The target was the bacterial UPF0225 protein F6R98_18180, and the binder was a nanobody.

Target sequence: MSSSPCPCGSGKKFSDCCGRYLDGGEYADDAERLMRSRYSAYTLRREDYLLATWYVSTRPAALHLEETDIHTRWLGLNVKRYYCNPLQPDRAEVEFVARYKNGGGRAHRLHEISHFVREQDRWFYVDGETDND

Starting nanobody: DVQLVESGGGLVQPGGSLRLSCAASGDISSIIGEGWYRQAPGKQRELVATISRGGRTEYADSVKGRFTISRDNAKNTVYLQMNSLRPEDTAVYYCNAVPRKSPWSVEQYWGQGTLVTVSS

This is the structural model for those sequences.
């Protein structure tokens, strides 16, 4: 795993990329790195990481990934756009497309603009606008 | 959309019991879990108990051994059995349902709340 390519598609080894955050105790220093790490966490079913990086006002009590996502297979991530308004440096948006399968069916696309906030130098996922196929 | 209706709140003496109910209706097929939260005056809303679609439960430490969450799938109703009630359990109790929005995200729906007062 640590020498494998990072699931987020950065081209780096997992241990030098999202593994720094999932396993290494580091905090992502911008919203894009956080978003990539959350994608990697979904691929590895790391619910603890997903909840810990979810903004408190929008955080669910649980995702139950071992029950709900057992058949979901993630196929890739393409980050489209990163936006941070200089007048609101503690807010950011990341637009991405991820591909996945549910069971044996055809591949689907998840297209989302995710919203992030920074508190005490830590970025958190808030919510997003999604457009699934 | 999901609609949640709580019932069963009221006034009870310390040491007493209450059973809260939360009936769910609407587009409920995608719900992955339900929970009970509470909010005392001047405090933040806090998680009390959760139950997954598969029946797995978790509890806040302050209520373990005294409260039990359960679900009747035929009635689409979640219950909170509250035993050995204490004055610090006084709060408005809210039912929460979490339907899946996408593989990446969930939605949350809340009831209007039901008041539980534990007082002599």
């Amino acid at each position: 795993m640590s020498s494998s390519p990072c699931p987020c598609g950065s081209g780096k080894k997992f241990s030098d990329c999202c593994g720094r955050y999932l396993d290494g105790g580091e905090y992502a220093d911008d919203a894009e790195r956080l978003m990539r790490s959350r994608y990697s966490a979904y691929t590895l079913r790391r619910e603890d990481y997903l909840l810990a990086t979810w903004y408190v006002s929008t955080r669910p009590a649980a995702l139950h990934l071992e029950e709900t996502d057992i058949h979901t297979r993630w196929l890739g991530l393409n980050v489209k756009r990163y936006y941070c308004n200089p007048l609101q440096p503690d807010r950011a948006e990341v637009e991405f497309v991820a591909r996945y399968k549910n069971g044996g069916g055809r591949a689907h696309r998840l297209h989302e603009i995710s919203h992030f906030v920074r508190e005490q130098d830590r970025w958190f996922y808030v919510d997003g606008e999604t457009d699934n196929d | 959309d999901v609609q949640l209706v709580e019932s069963g709140g009221g006034l009870v003496q310390p040491g007493g019991s209450l059973r809260l109910s939360c009936a769910a209706s609407g587009d409920i097929s995608s719900i992955i879990g339900e929970g009970w939260y509470r909010q005392a005056p001047g405090k933040q809303r806090e998680l009390v108990a959760t139950i997954s679609r598969g029946g797995r439960t978790e509890y806040a430490d302050s209520v373990k051994g005294r409260f039990t969450i359960s679900r009747d799938n035929a009635k689409n109703t979640v219950y909170l059995q509250m035993n050995s009630l204490r004055p610090e359990d006084t709060a408005v109790y809210y039912c929460n349902a979490v339907p899946r929005k996408s593989p990446w995200s969930v939605e949350q729906y809340w009831g209007q709340g039901t008041l539980v007062t534990v007082s002599s």

Numbering runs sequentially along each chain. Every structure and binding effect here was inferred by computation rather than observed.

The site included a largely hydrophobic pocket lined by target Y39, Y42, F96 and L110, with W74 and Y100 alongside. Nearby, target T58 to D69 offered backbone groups, nonpolar patches and the acidic E67 and D69. The nanobody's CDR3 reached into the pocket, while its CDR2 lay against target H64 and E67. Each design made one edit to the incumbent, the best nanobody so far.

## W104→I

With W104→I, the binder was predicted to be about on par with the incumbent. This CDR3 tryptophan had filled the pocket and hydrogen-bonded to target E112. Isoleucine lost that bond and the packing against target M35, R38, Y39 and Y125, but kept Y42, F96 and L110 and added W74. The indole thus seemed dispensable, though the incumbent stayed.

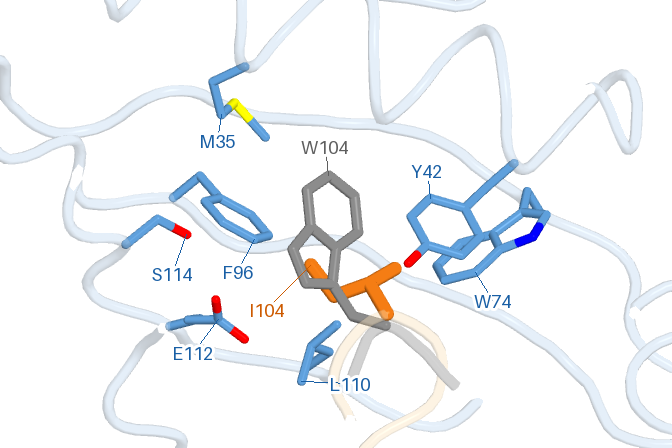
W104→I, with the old side chain gray, the new one orange, and target residues including Y42, W74, F96 and L110 blue. Dashes in these pictures mark polar contacts in a single prediction; some don't hold up in repeat predictions, and the text doesn't count them.

## K101→N

The edit K101→N lowered the predicted affinity. The CDR3 lysine had hydrogen-bonded to the backbone of target G128, whereas the shorter asparagine found no lasting partner. Binder P103 gained contact with target T72, but binder W104 and Q108 lost their bonds to target Y42 and R59, respectively, suggesting that the lysine helped position the whole loop.

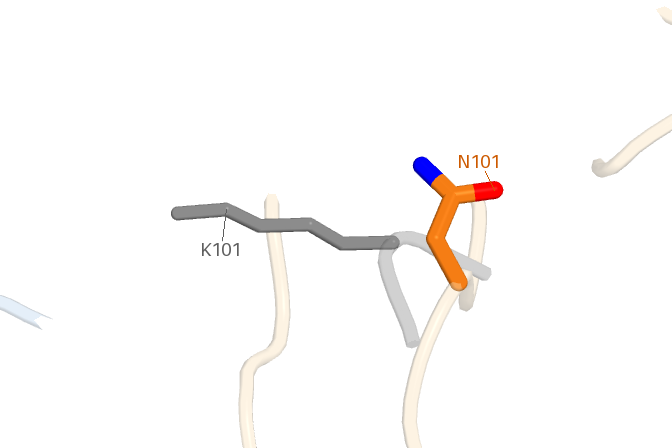
K101→N, with the old binder superposed on the new pose and no target residue near enough to draw.

## P103→K

For P103→K, the prediction was enhanced binding. Proline in CDR3 had rested against target W74 and Y100. Lysine preserved that packing and added a salt bridge to target D69 and hydrogen bonds to T72 and N102, although binder W104 lost touch with target Y125. Its methylenes probably replaced the proline ring while its amine reached the polar rim. This design became the incumbent.

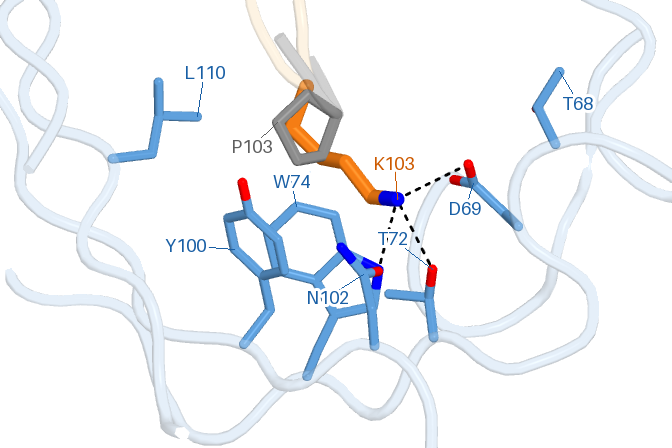
P103→K beside target D69, T72, W74, Y100 and N102.

## W104→N

Set against W104→N, the incumbent was expected to be much the better binder. Tryptophan had nestled among target Y39, Y42, W74, F96 and L110; with asparagine, the nanobody could not be placed reliably. A small amide, costly to strip of water, probably suited those walls poorly.

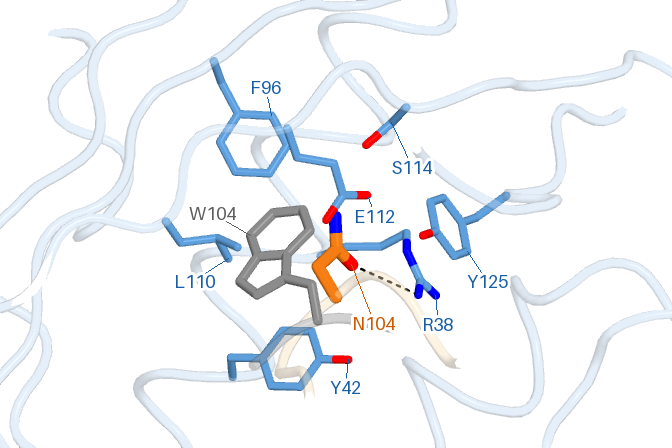
W104→N with target R38, Y42, F96, L110 and E112.

## R100→H

The R100→H design was predicted to bind far more loosely than the incumbent. The CDR3 arginine had made a hydrogen bond to target T68 and a salt bridge to D69. Histidine gave no dependable complex, plausibly because a shorter, mostly neutral side chain could not replace that pairing.

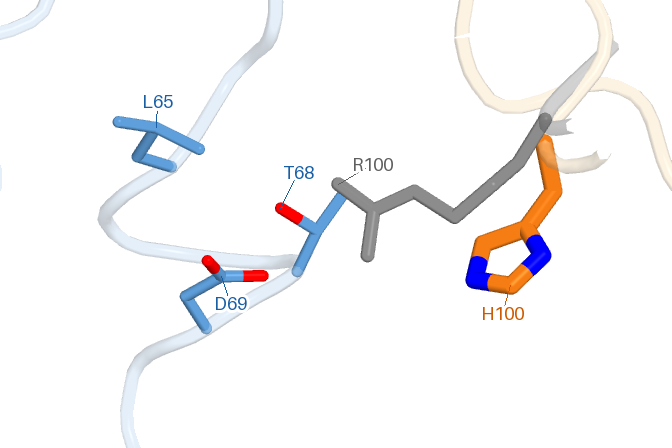
R100→H superposed on the earlier pose, near target L65, T68 and D69.

## G54→L

Through G54→L, the computed affinity held roughly steady. This CDR2 position bonded to target E67 through its backbone, and leucine retained the bond while laying its side chain against the same glutamate. There was evidently room for it, but no clear benefit, so glycine stayed.

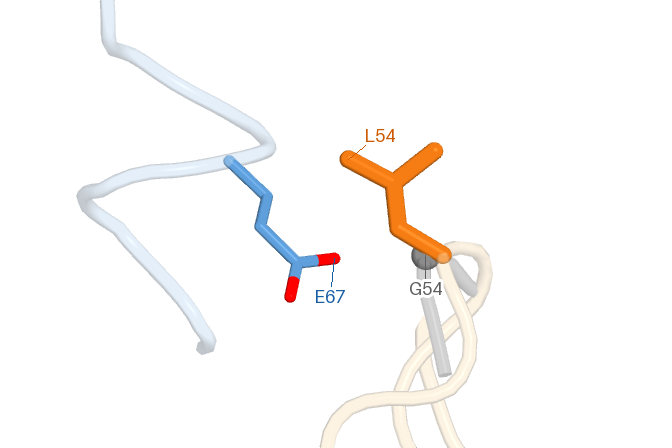
G54→L next to target E67.

## R56→H

The predicted call on R56→H was little change in binding. Arginine and histidine both merely grazed target E67 from CDR2. Elsewhere, binder Y37 gained a bond to the backbone of target A61, and binder W104 added packing against target E112 and Y125, but the incumbent kept its place.

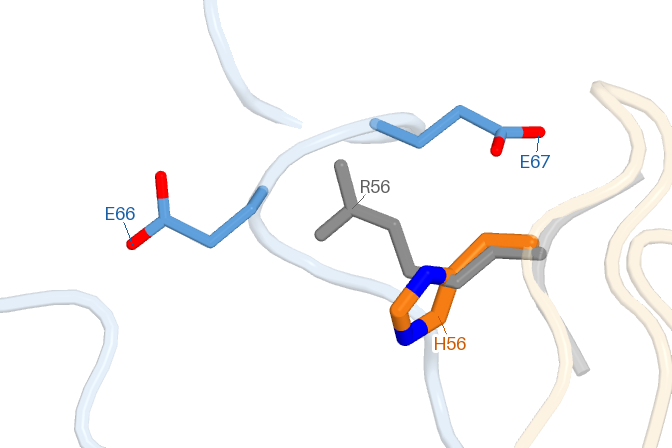
R56→H near target E66 and E67.

## S52→Y

Adopting S52→Y would have meant a far weaker predicted binder. The CDR2 serine had tucked against target H64 and hydrogen-bonded to E67. Tyrosine left the binding mode uncertain; its ring was probably too large, and its hydroxyl too distant to reproduce that bond.

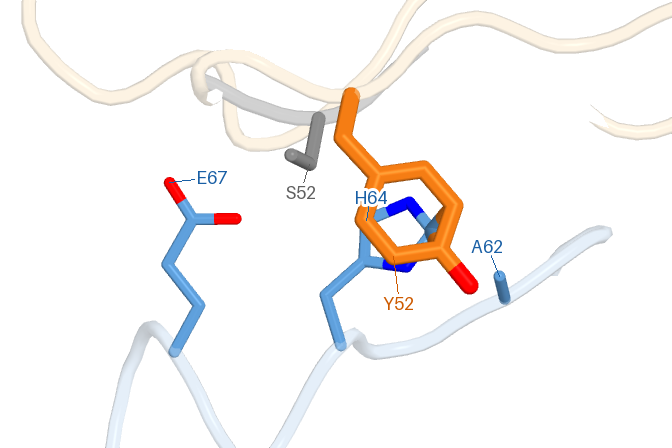
S52→Y with target A62, H64 and E67.

## S52→D

With S52→D, binding was modelled as much looser than the incumbent's. No trustworthy arrangement emerged. Aspartate is fairly small, but it replaced the hydroxyl bonded to target E67 with a negative charge, making repulsion a reasonable explanation.

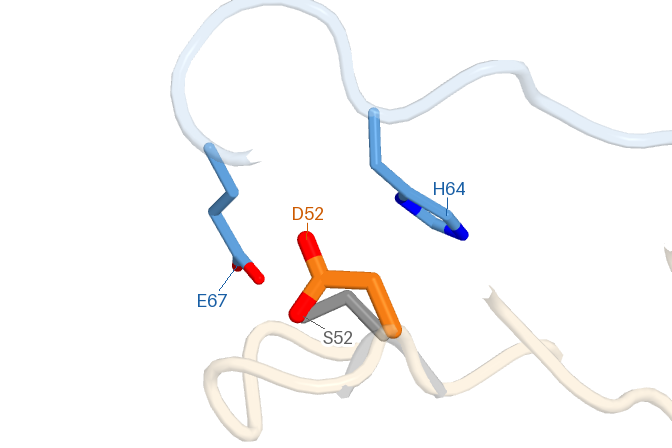
S52→D superposed on the earlier pose, beside target H64 and E67.

## Q108→G

The edit Q108→G sent the predicted affinity sharply down. The CDR3 glutamine had hydrogen-bonded to the backbone of target T58 and R59. Glycine had no side chain to do so, and the poorly defined complex suggested that an anchor had been removed.

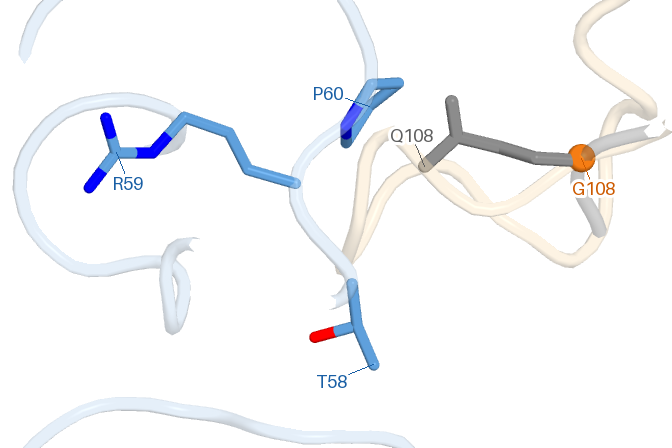
Q108→G superposed on the earlier pose, near target T58, R59 and P60.

## G54→N

For G54→N, the prediction was greatly reduced binding. Glycine had supplied a backbone bond to target E67, while the asparagine design had no convincing placement. Since leucine had fitted here, neither bulk nor a strict need for glycine was the obvious cause, and the contacts left this result unexplained.

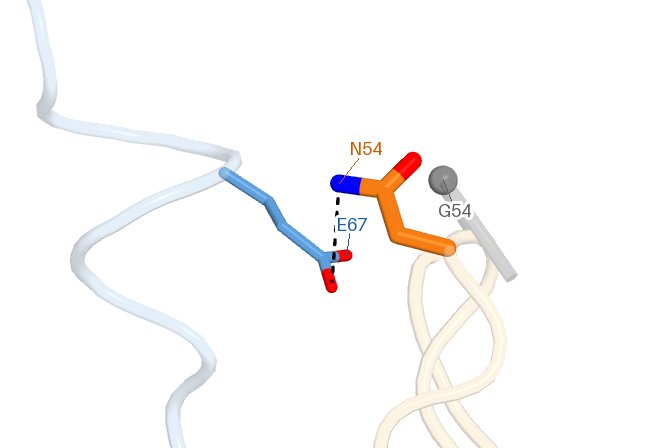
G54→N next to target E67.

## W104→Y

Against W104→Y, the incumbent was expected to remain the better binder by a wide margin. Tyrosine yielded no reliable counterpart to tryptophan's pocket contacts, so aromaticity was apparently insufficient. Given the isoleucine and asparagine results, the trouble may have been a polar hydroxyl held rigidly among nonpolar neighbours.

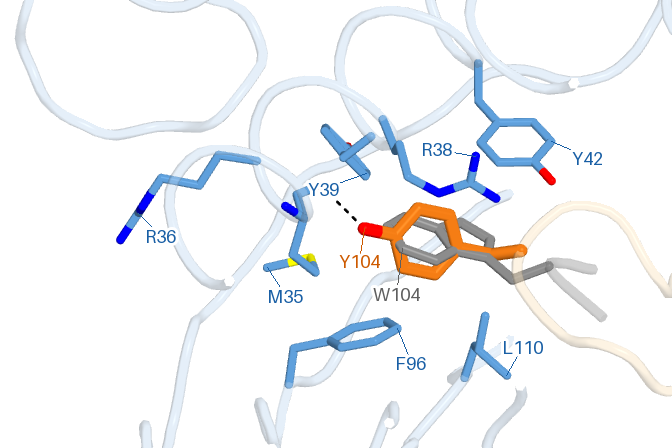
W104→Y among target M35, R38, Y39, Y42, F96 and L110.

## R56→K

The R56→K design came out about level with the incumbent in predicted binding. Lysine conserved the charge and, like arginine, only brushed target E67, as befitted a peripheral position. The edit was not kept.

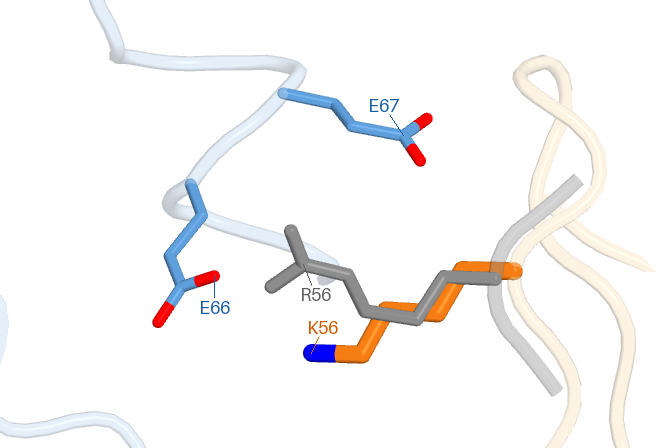
R56→K near target E66 and E67.

## T50→Y

With T50→Y, the computed affinity fell steeply. This CDR2 threonine had made only glancing contact with target A61, and the tyrosine design found no well-defined fit. Losing so little contact hardly explained the drop, although the ring may have crowded the interface.

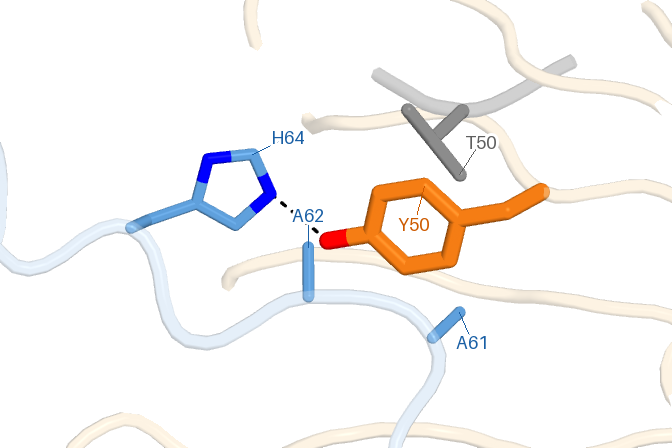
T50→Y with target A61, A62 and H64.

## S102→L

The predicted call on S102→L was a large loss of binding. The CDR3 serine had sat against target T130, and with leucine the complex became uncertain. A branched, nonpolar side chain may have been too bulky there or disturbed the loop.

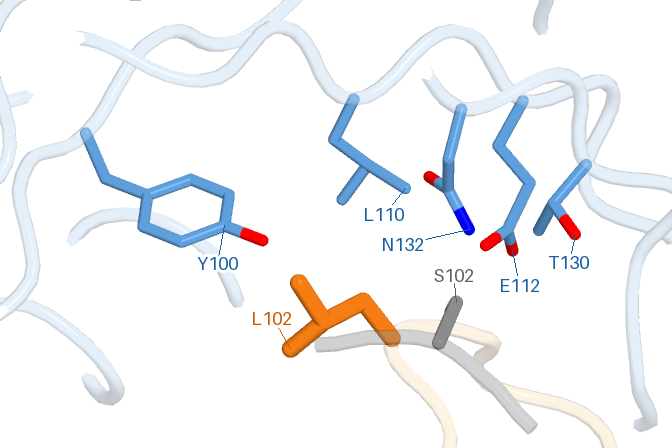
S102→L superposed on the earlier pose, near target L110, E112, T130 and N132.

## R56→L

Adopting R56→L would have roughly matched the incumbent's predicted binding. Leucine leaned on target E67, which arginine had only skimmed, and binder W104 gained contact with target E112 and Y125. Positive charge seemed unnecessary here, though arginine was retained.

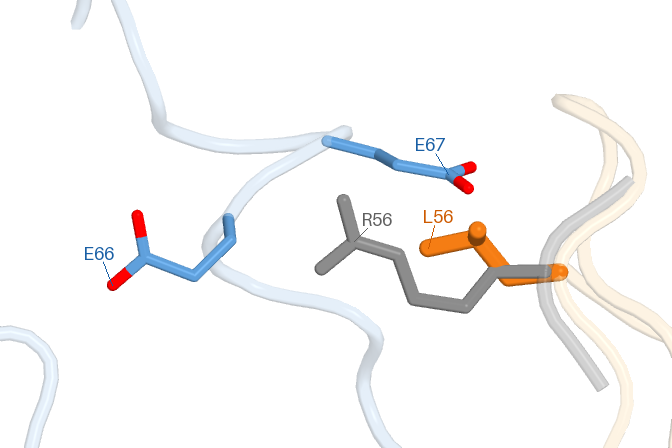
R56→L near target E66 and E67.

## W104→M

With W104→M, the binder was predicted to be tighter than the incumbent. Methionine gave up target M35 and R38 but kept the packing against Y39, Y42, W74, F96 and L110, along with its backbone bond to Y42. No new contact explained the gain; a flexible, nonpolar chain may simply have fitted more comfortably. The edit was kept.

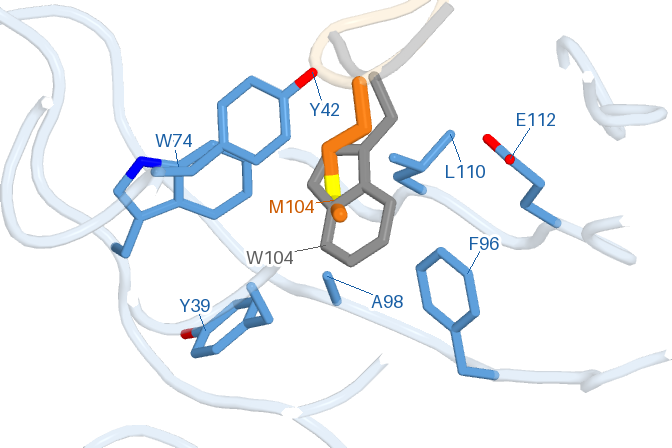
W104→M among target Y39, Y42, W74, F96 and L110.

## What the predictions favor

The best design overall carried P103→K and W104→M. It was predicted to bind far better than the starting nanobody, with a confidently modelled interface.

Final nanobody: DVQLVESGGGLVQPGGSLRLSCAASGDISSIIGEGWYRQAPGKQRELVATISRGGRTEYADSVKGRFTISRDNAKNTVYLQMNSLRPEDTAVYYCNAVPRKSKMSVEQYWGQGTLVTVSS

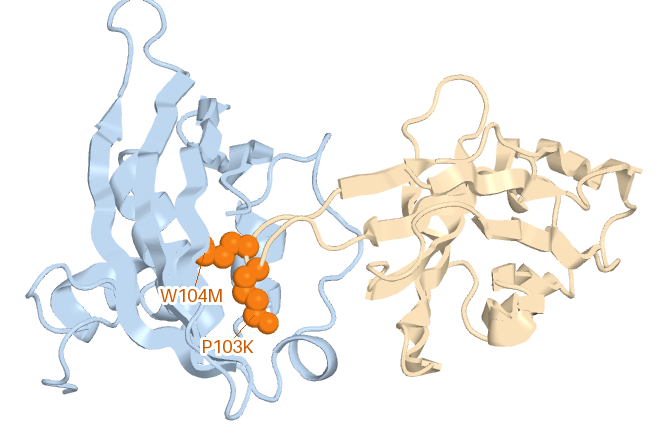
The final complex, with the target pale blue, the binder pale orange, and the side chains from P103→K and W104→M as orange spheres.

The predictions favor a hydrophobic side chain at binder position 104, with methionine the best tried, and a lysine at 103 that can both lie against aromatics and reach target D69. Around these, they favor keeping the binder's long polar side chains: R100 for target T68 and D69, K101 for the backbone of target G128, and Q108 for that of target T58 and R59. In CDR2, they favor the small hydroxyl of S52 facing target E67.

Binder position 56 tolerated every replacement tried, while 54 accepted leucine but not asparagine. The changes to avoid are asparagine or tyrosine in the pocket, an acid at 52, bulky side chains at 50, 52 or 102, and shortening the polar anchors of CDR3.